Mutational analysis of a minibinder against a Kosakonia DUF977 family protein

The target was a DUF977 family protein from Kosakonia, possibly a single domain of it.

Target sequence: MPRPNTPEERAACINVIIEETRYRGRLTTADVVKMFKLHRSTAEKYIREAVRKGGLIRHGRCGIFRDVRATIDFDYQRFTSKAPDIATNPGVFKIMTNQQLIAAAEHAARYVPLATAQLITALAQAVQQVERLKGGKRE

Starting binder sequence: SEKEELRKEFLEELEEVEKLAEKILKELEKESENKEQAKELKNIIKAFMRNIRSEKAWIESYMRRHQ

Structure prediction before any mutation:
């Protein structure tokens, strides 16, 4: 086993952790273990110091992040790519995007009363606005 | 900040979409003539509601943690 890091070596590792997190936007404990060949508990100690010293953001079990925007971008991408499985609904509506679900609703609405069909049209318009706001949110 | 305002707008729009979907579900519960079409459409709208509620829950949780 390699010897423990000196205080100078520890500080250098922590500085690299800070800079790499700022550059990538996100870093995990596993990343730090791999980068420096550290025991996991040592890597966790370095990460705690890097967060405090570098003003980074700890976000649940998802790692450390450059800033609040990076956590939002990560959560949003992960959330939208893992849309909930709706297998409890019969038929073909397992994992569908909001746009696909609305298109299916418009198709199914051909035999419902006009007032209900108009609500589905209004919903389709509102979904378009939601999708536009998702795009602007990443900036 | 501008990003906080965008998140508020997104949450407000998700709430409006949710209200519309709930109204549609209530109207479909009244349907007695076309029960099979109503059932299919209810299932579609319920799936949509689950997606919207999941998105809403993520944004609301985020805003609480980062105020």
């Amino acid at each position: 086993m390699p010897r423990p890091n000196t205080p100078e070596e520890r500080a250098a590792c922590i500085n690299v952790i800070i800079e790499e997190t700022r550059y990538r936007g996100r870093l995990t404990t596993a990343d730090v273990v791999k980068m420096f060949k550290l025991h996991r508990s040592t890597a966790e100690k370095y990460i705690r110091e890097a967060v405090r010293k570098g003003g980074l953001i700890r976000h649940g079990r998802c790692g450390i992040f450059r800033d609040v925007r990076a956590t939002i971008d990560f959560d949003y991408q992960r959330f939208t790519s893992k849309a909930p499985d709706i297998a409890t609904n019969p038929g073909v509506f397992k994992i569908m995007t909001n746009q696909q679900l609305i298109a299916a609703a418009e198709h199914a609405a051909r035999y419902v009363p006009l007032a209900t069909a108009q609500l589905i049209t209004a919903l389709a318009q509102a979904v378009q606005q939601v999708e536009r706001l998702k795009g602007g949110k990443r900036e | 900040s501008e990003k906080e305002e965008l998140r508020k707008e997104f949450l407000e729009e998700l709430e409006e979409v949710e209200k519309l979907a709930e109204k549609i579900l209530k109207e479909l519960e009244k349907e007695s003539e076309n029960k099979e079409q109503a059932k299919e459409l209810k299932n579609i709208i319920k799936a949509f509601m689950r997606n919207i509620r999941s998105e809403k829950a993520w944004i609301e949780s985020y805003m609480r943690r980062h105020q």

All structures and changes in binding described here came from a computational assessment of modelled complexes, and none was measured.

1. I44V/N51K gave weaker predicted binding than the starting design, which remained the baseline. In the binder's second helix, I44 had nestled among target F93, L101, A104 and A105, while N51 had hydrogen-bonded to target N98 and the M96 backbone. The variant could not be placed reliably, leaving its contacts unknown. Valine may have underfilled the hydrophobic patch, and the lysine side chain cannot accept hydrogen bonds as an amide does, but neither mutation was tested alone.

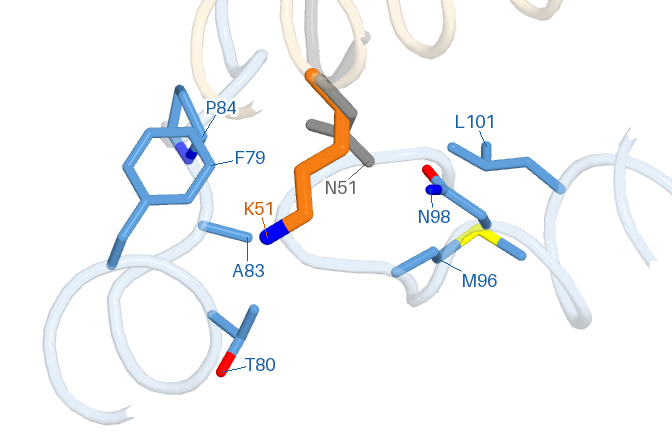
N51K overlaid on the earlier pose near target M96, N98 and L101, with the old side chain gray, the new one orange and target residues blue. Dashes in these pictures mark polar contacts in a single prediction; some don't hold up in repeat predictions, and the text doesn't count them.

2. With S54F, computed binding stayed about level, and the baseline stood. The serine, in the second helix, had touched target F79, whereas the phenylalanine found no lasting partner, so its extra hydrophobic surface apparently went unused.

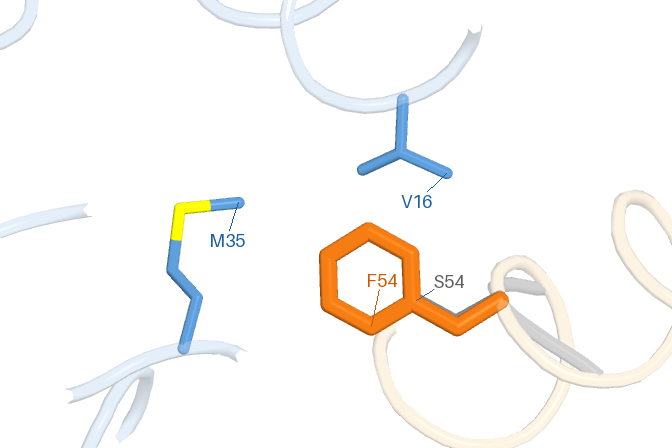
S54F, shown with target V16 and M35.

3. F10Y/A38Y made predicted binding much stronger and became the baseline. In the first helix, Y10 kept the phenylalanine's contacts with target V130, L133 and K134 and also reached K137. In the binder's loop, Y38 lay against target V112, where alanine had lacked a regular partner. Binder E40 also met target A108, although the salt bridge from binder E55 to target K134 disappeared. Both tyrosines plausibly covered more target surface, but their contributions could not be separated.

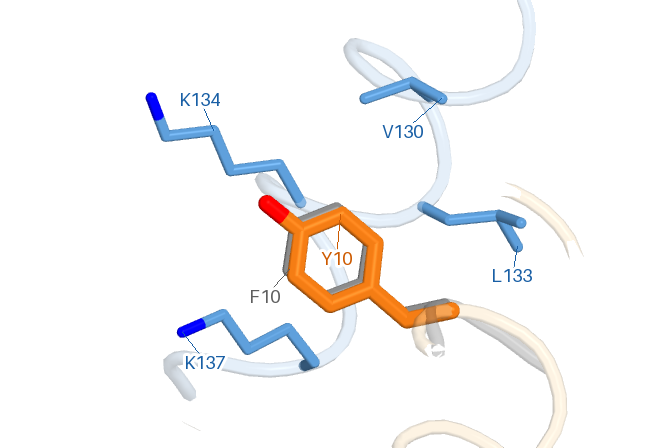
F10Y beside target V130, L133, K134 and K137.

4. Computed binding went down with L28Y, which was discarded. The leucine, in the first helix, had rested against target T116, and the tyrosine held no consistent contact. Its larger, flatter side chain probably fitted this space less well.

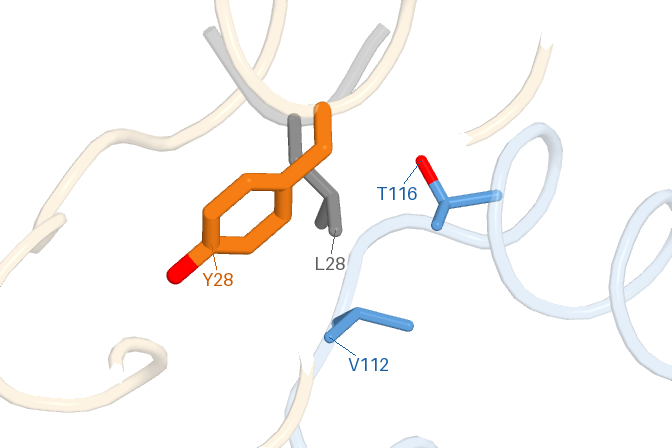
L28Y with target V112 and T116.

5. Y10M/E13Y led to weaker predicted binding and was not kept. In the first helix, M10 retained target V130, L133 and K137 but lost K134, while Y13 exchanged target L133 for A126. The binder moved, separating its V17 from target L123 and its L28 from target T116. Either the loss of a ring at position 10 or the added bulk at 13 could have been responsible.

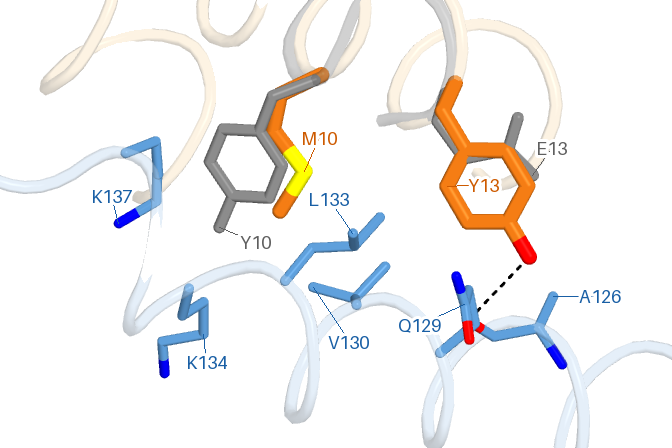
Y10M/E13Y with target A126, Q129, V130, L133, K134 and K137.

6. For E40S, computed binding went down, leaving the baseline in place. The second-helix glutamate had leaned on target A108; serine instead touched and hydrogen-bonded to target Y76, and binder L41 lost target A109. The new hydrogen bond seemingly did not compensate for the lost packing.

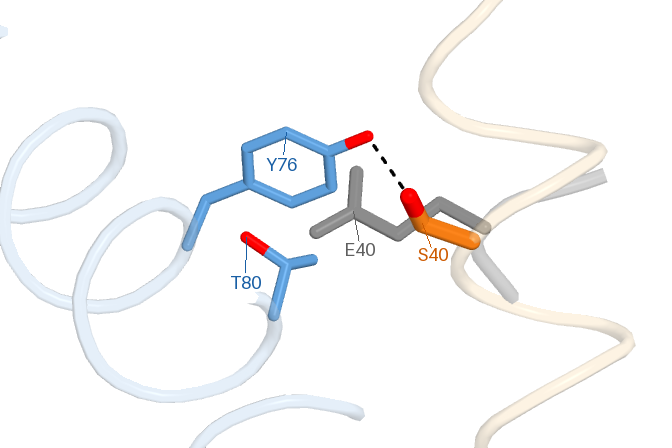
E40S near target Y76 and T80.

7. Predicted binding was stronger with E13A, which joined the baseline. The first-helix glutamate had contacted target Q129, V130 and L133, whereas alanine touched only V130. Contacts alone did not explain the gain. Alanine favors helices and may have avoided the cost of holding a charge against a largely nonpolar surface, without the bulk of the earlier tyrosine.

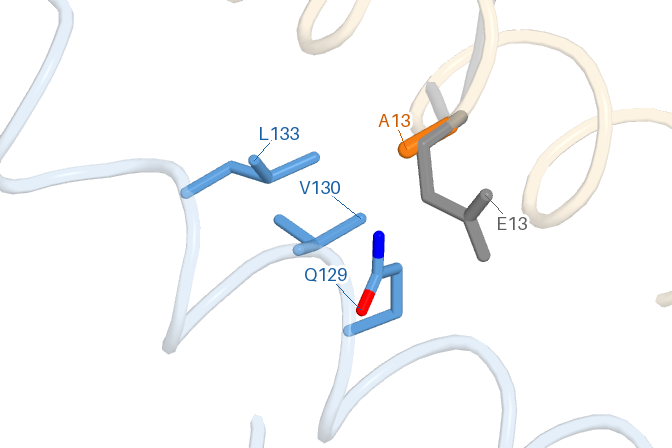
E13A facing target Q129, V130 and L133.

8. F48L sent computed binding up and was carried forward in the baseline. In the second helix, leucine preserved the contacts with target N98, L101, L123 and V127 but gave up I102. The binder repositioned, and its A47 met target L101. A smaller side chain that was still hydrophobic may have let the helix settle more comfortably.

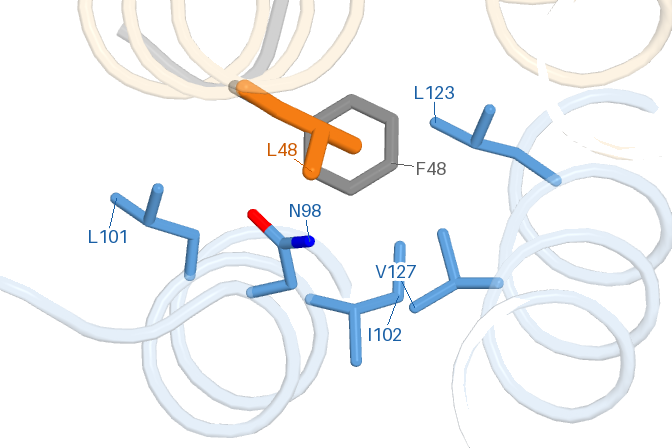
F48L among target N98, L101, I102, L123 and V127.

9. A21S/E29D left predicted binding essentially unchanged and was not adopted. Within the first helix, position 21 only grazed target L123 as either alanine or serine, and neither acid at 29 engaged the target. Both sites appeared peripheral.

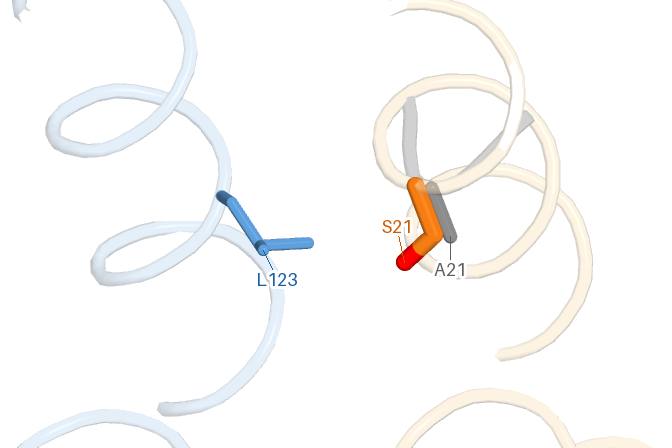
A21S near target L123.

10. After A57L, computed binding was much as before, and the baseline was retained. The pose altered, but neither residue at this second-helix position stayed in contact with the target, which presumably left leucine little to bury.

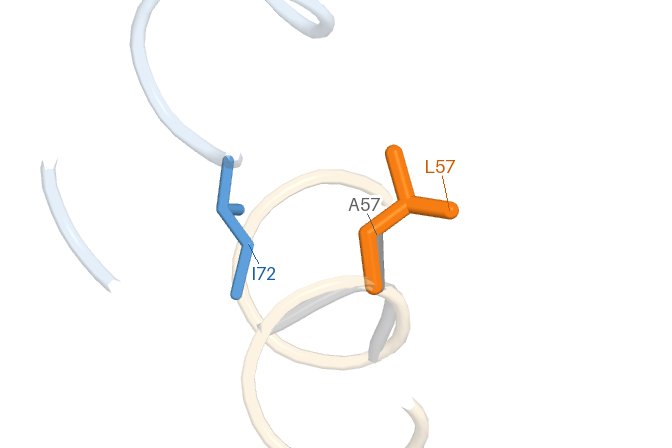
A57L, shown with target I72.

11. R50Q made no appreciable difference to predicted binding and was set aside. The second-helix arginine had lacked a stable partner, while glutamine reached target Y76 in a shifted pose. That contact brought no evident net benefit.

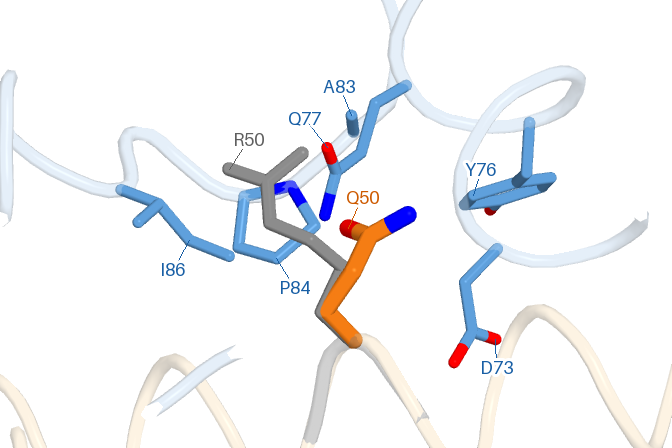
R50Q with target D73, Y76, Q77 and nearby residues.

12. Computed binding held steady with E16L, so the baseline did not change. In the first helix, leucine made fuller contact with target A126, which glutamate had only brushed. As the binder moved, its K3 and E55 formed salt bridges with target E139 and K137, respectively. The contacts did not reveal why these additions failed to help.

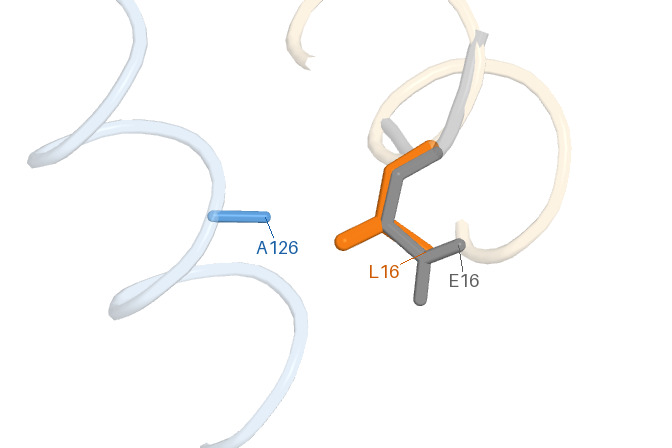
E16L beside target A126.

13. K39R yielded similar predicted binding and was not retained. The second-helix lysine had skimmed target T88, and arginine made no persistent contact. The exchange conserved the charge at a site that probably contributed little.

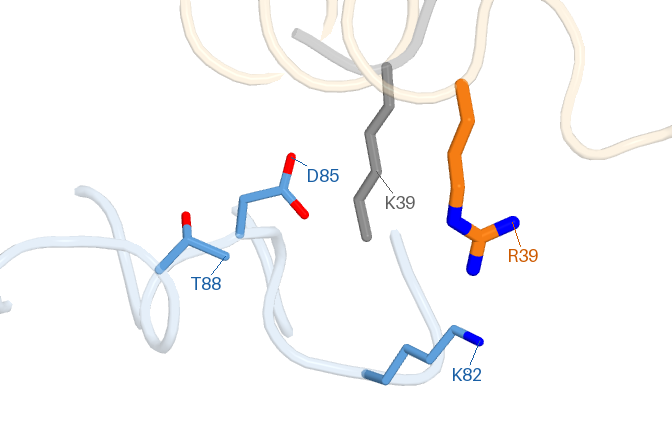
K39R with target K82, D85 and T88.

14. With E31M/L41I, computed binding scarcely moved, and the baseline stood. In the first helix, M31 touched target P113 and T116 but lacked the glutamate's hydrogen bond to T116. In the second, I41 kept target A108 and I120 and traded A105 and A109 for V112 as the pose adjusted. The gains and losses may have balanced.

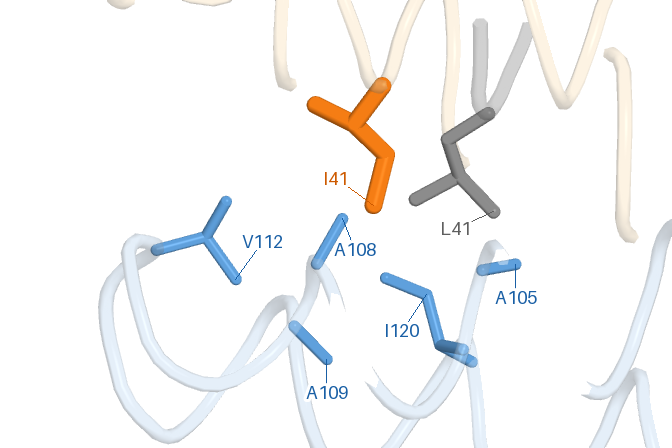
L41I among target A105, A108, A109, V112 and I120.

15. Predicted binding for R50Q/R65Q was comparable to the baseline, and the pair was dropped. Neither second-helix arginine had held on to the target, and Q65 did not either. In an altered pose, Q50 met target V68 and R69, and binder N51 hydrogen-bonded to R69. The differing partners of Q50 here and in variant 11 suggested that it had no specific site.

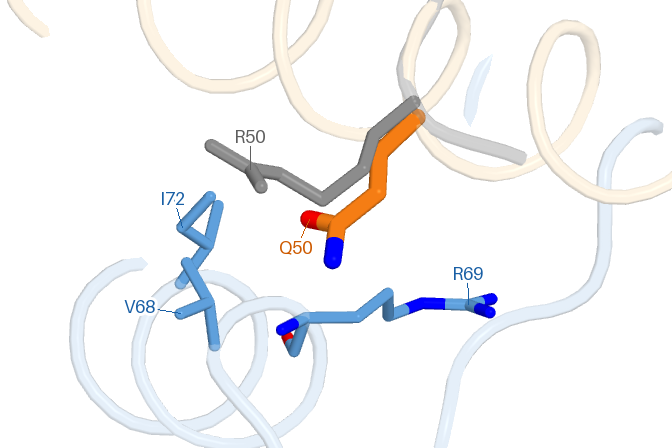
R50Q near target V68, R69 and I72.

16. R53E/A57L produced no clear change in computed binding and was not taken up. Although the binder shifted, both second-helix positions lacked sustained target contacts before and after, which probably explained why even a charge reversal was tolerated.

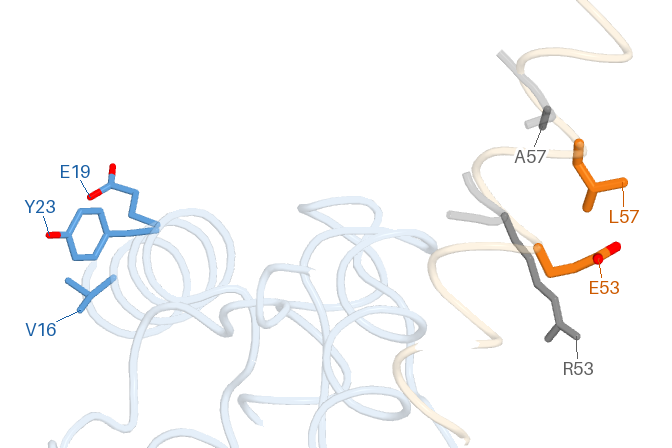
R53E/A57L, shown with target V16, E19 and Y23.

The best design overall was variant 8, which carried F10Y/E13A/A38Y/F48L. Its interface was modelled with confidence, and its predicted binding was much stronger than that of the starting design.

Final binder sequence: SEKEELRKEYLEALEEVEKLAEKILKELEKESENKEQYKELKNIIKALMRNIRSEKAWIESYMRRHQ

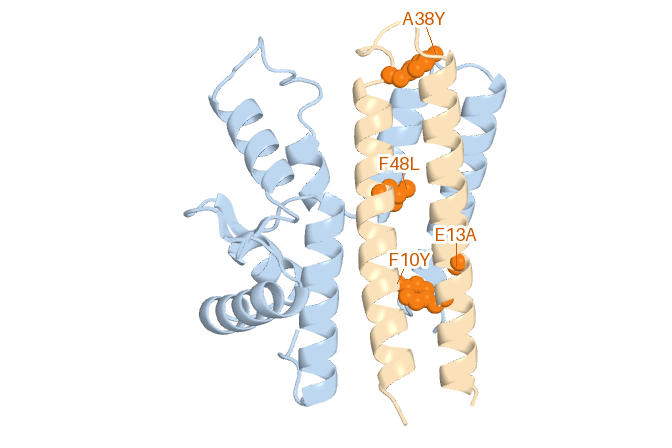
The final complex, with the target pale blue, the binder pale orange and the side chains of F10Y/E13A/A38Y/F48L as orange spheres.

Taken together, the predictions favored a largely hydrophobic face spanning both binder helices. On the first, Y10, A13, L14, V17, L20 and I24 followed the target helix from L119 to K134, with a small residue preferred over glutamate at 13, while binder L28 and E31 met target T116. Tyrosines at binder positions 10 and 38 were favored as a pair, the latter covering target V112. On the second helix, aliphatic L41, I44 and L48 fitted the surface around target F93, L101, A105, I120 and L123, with leucine preferred over phenylalanine at 48. The amide of binder N51 supplied hydrogen bonds to target M96 and N98.

The predictions argued against tyrosine at binder position 28, serine at 40, and the combinations I44V/N51K and Y10M/E13Y. Mutations at the margins of the interface made little difference even when they added contacts, so the fit of side chains on the central face appeared to matter more than reaching additional target residues.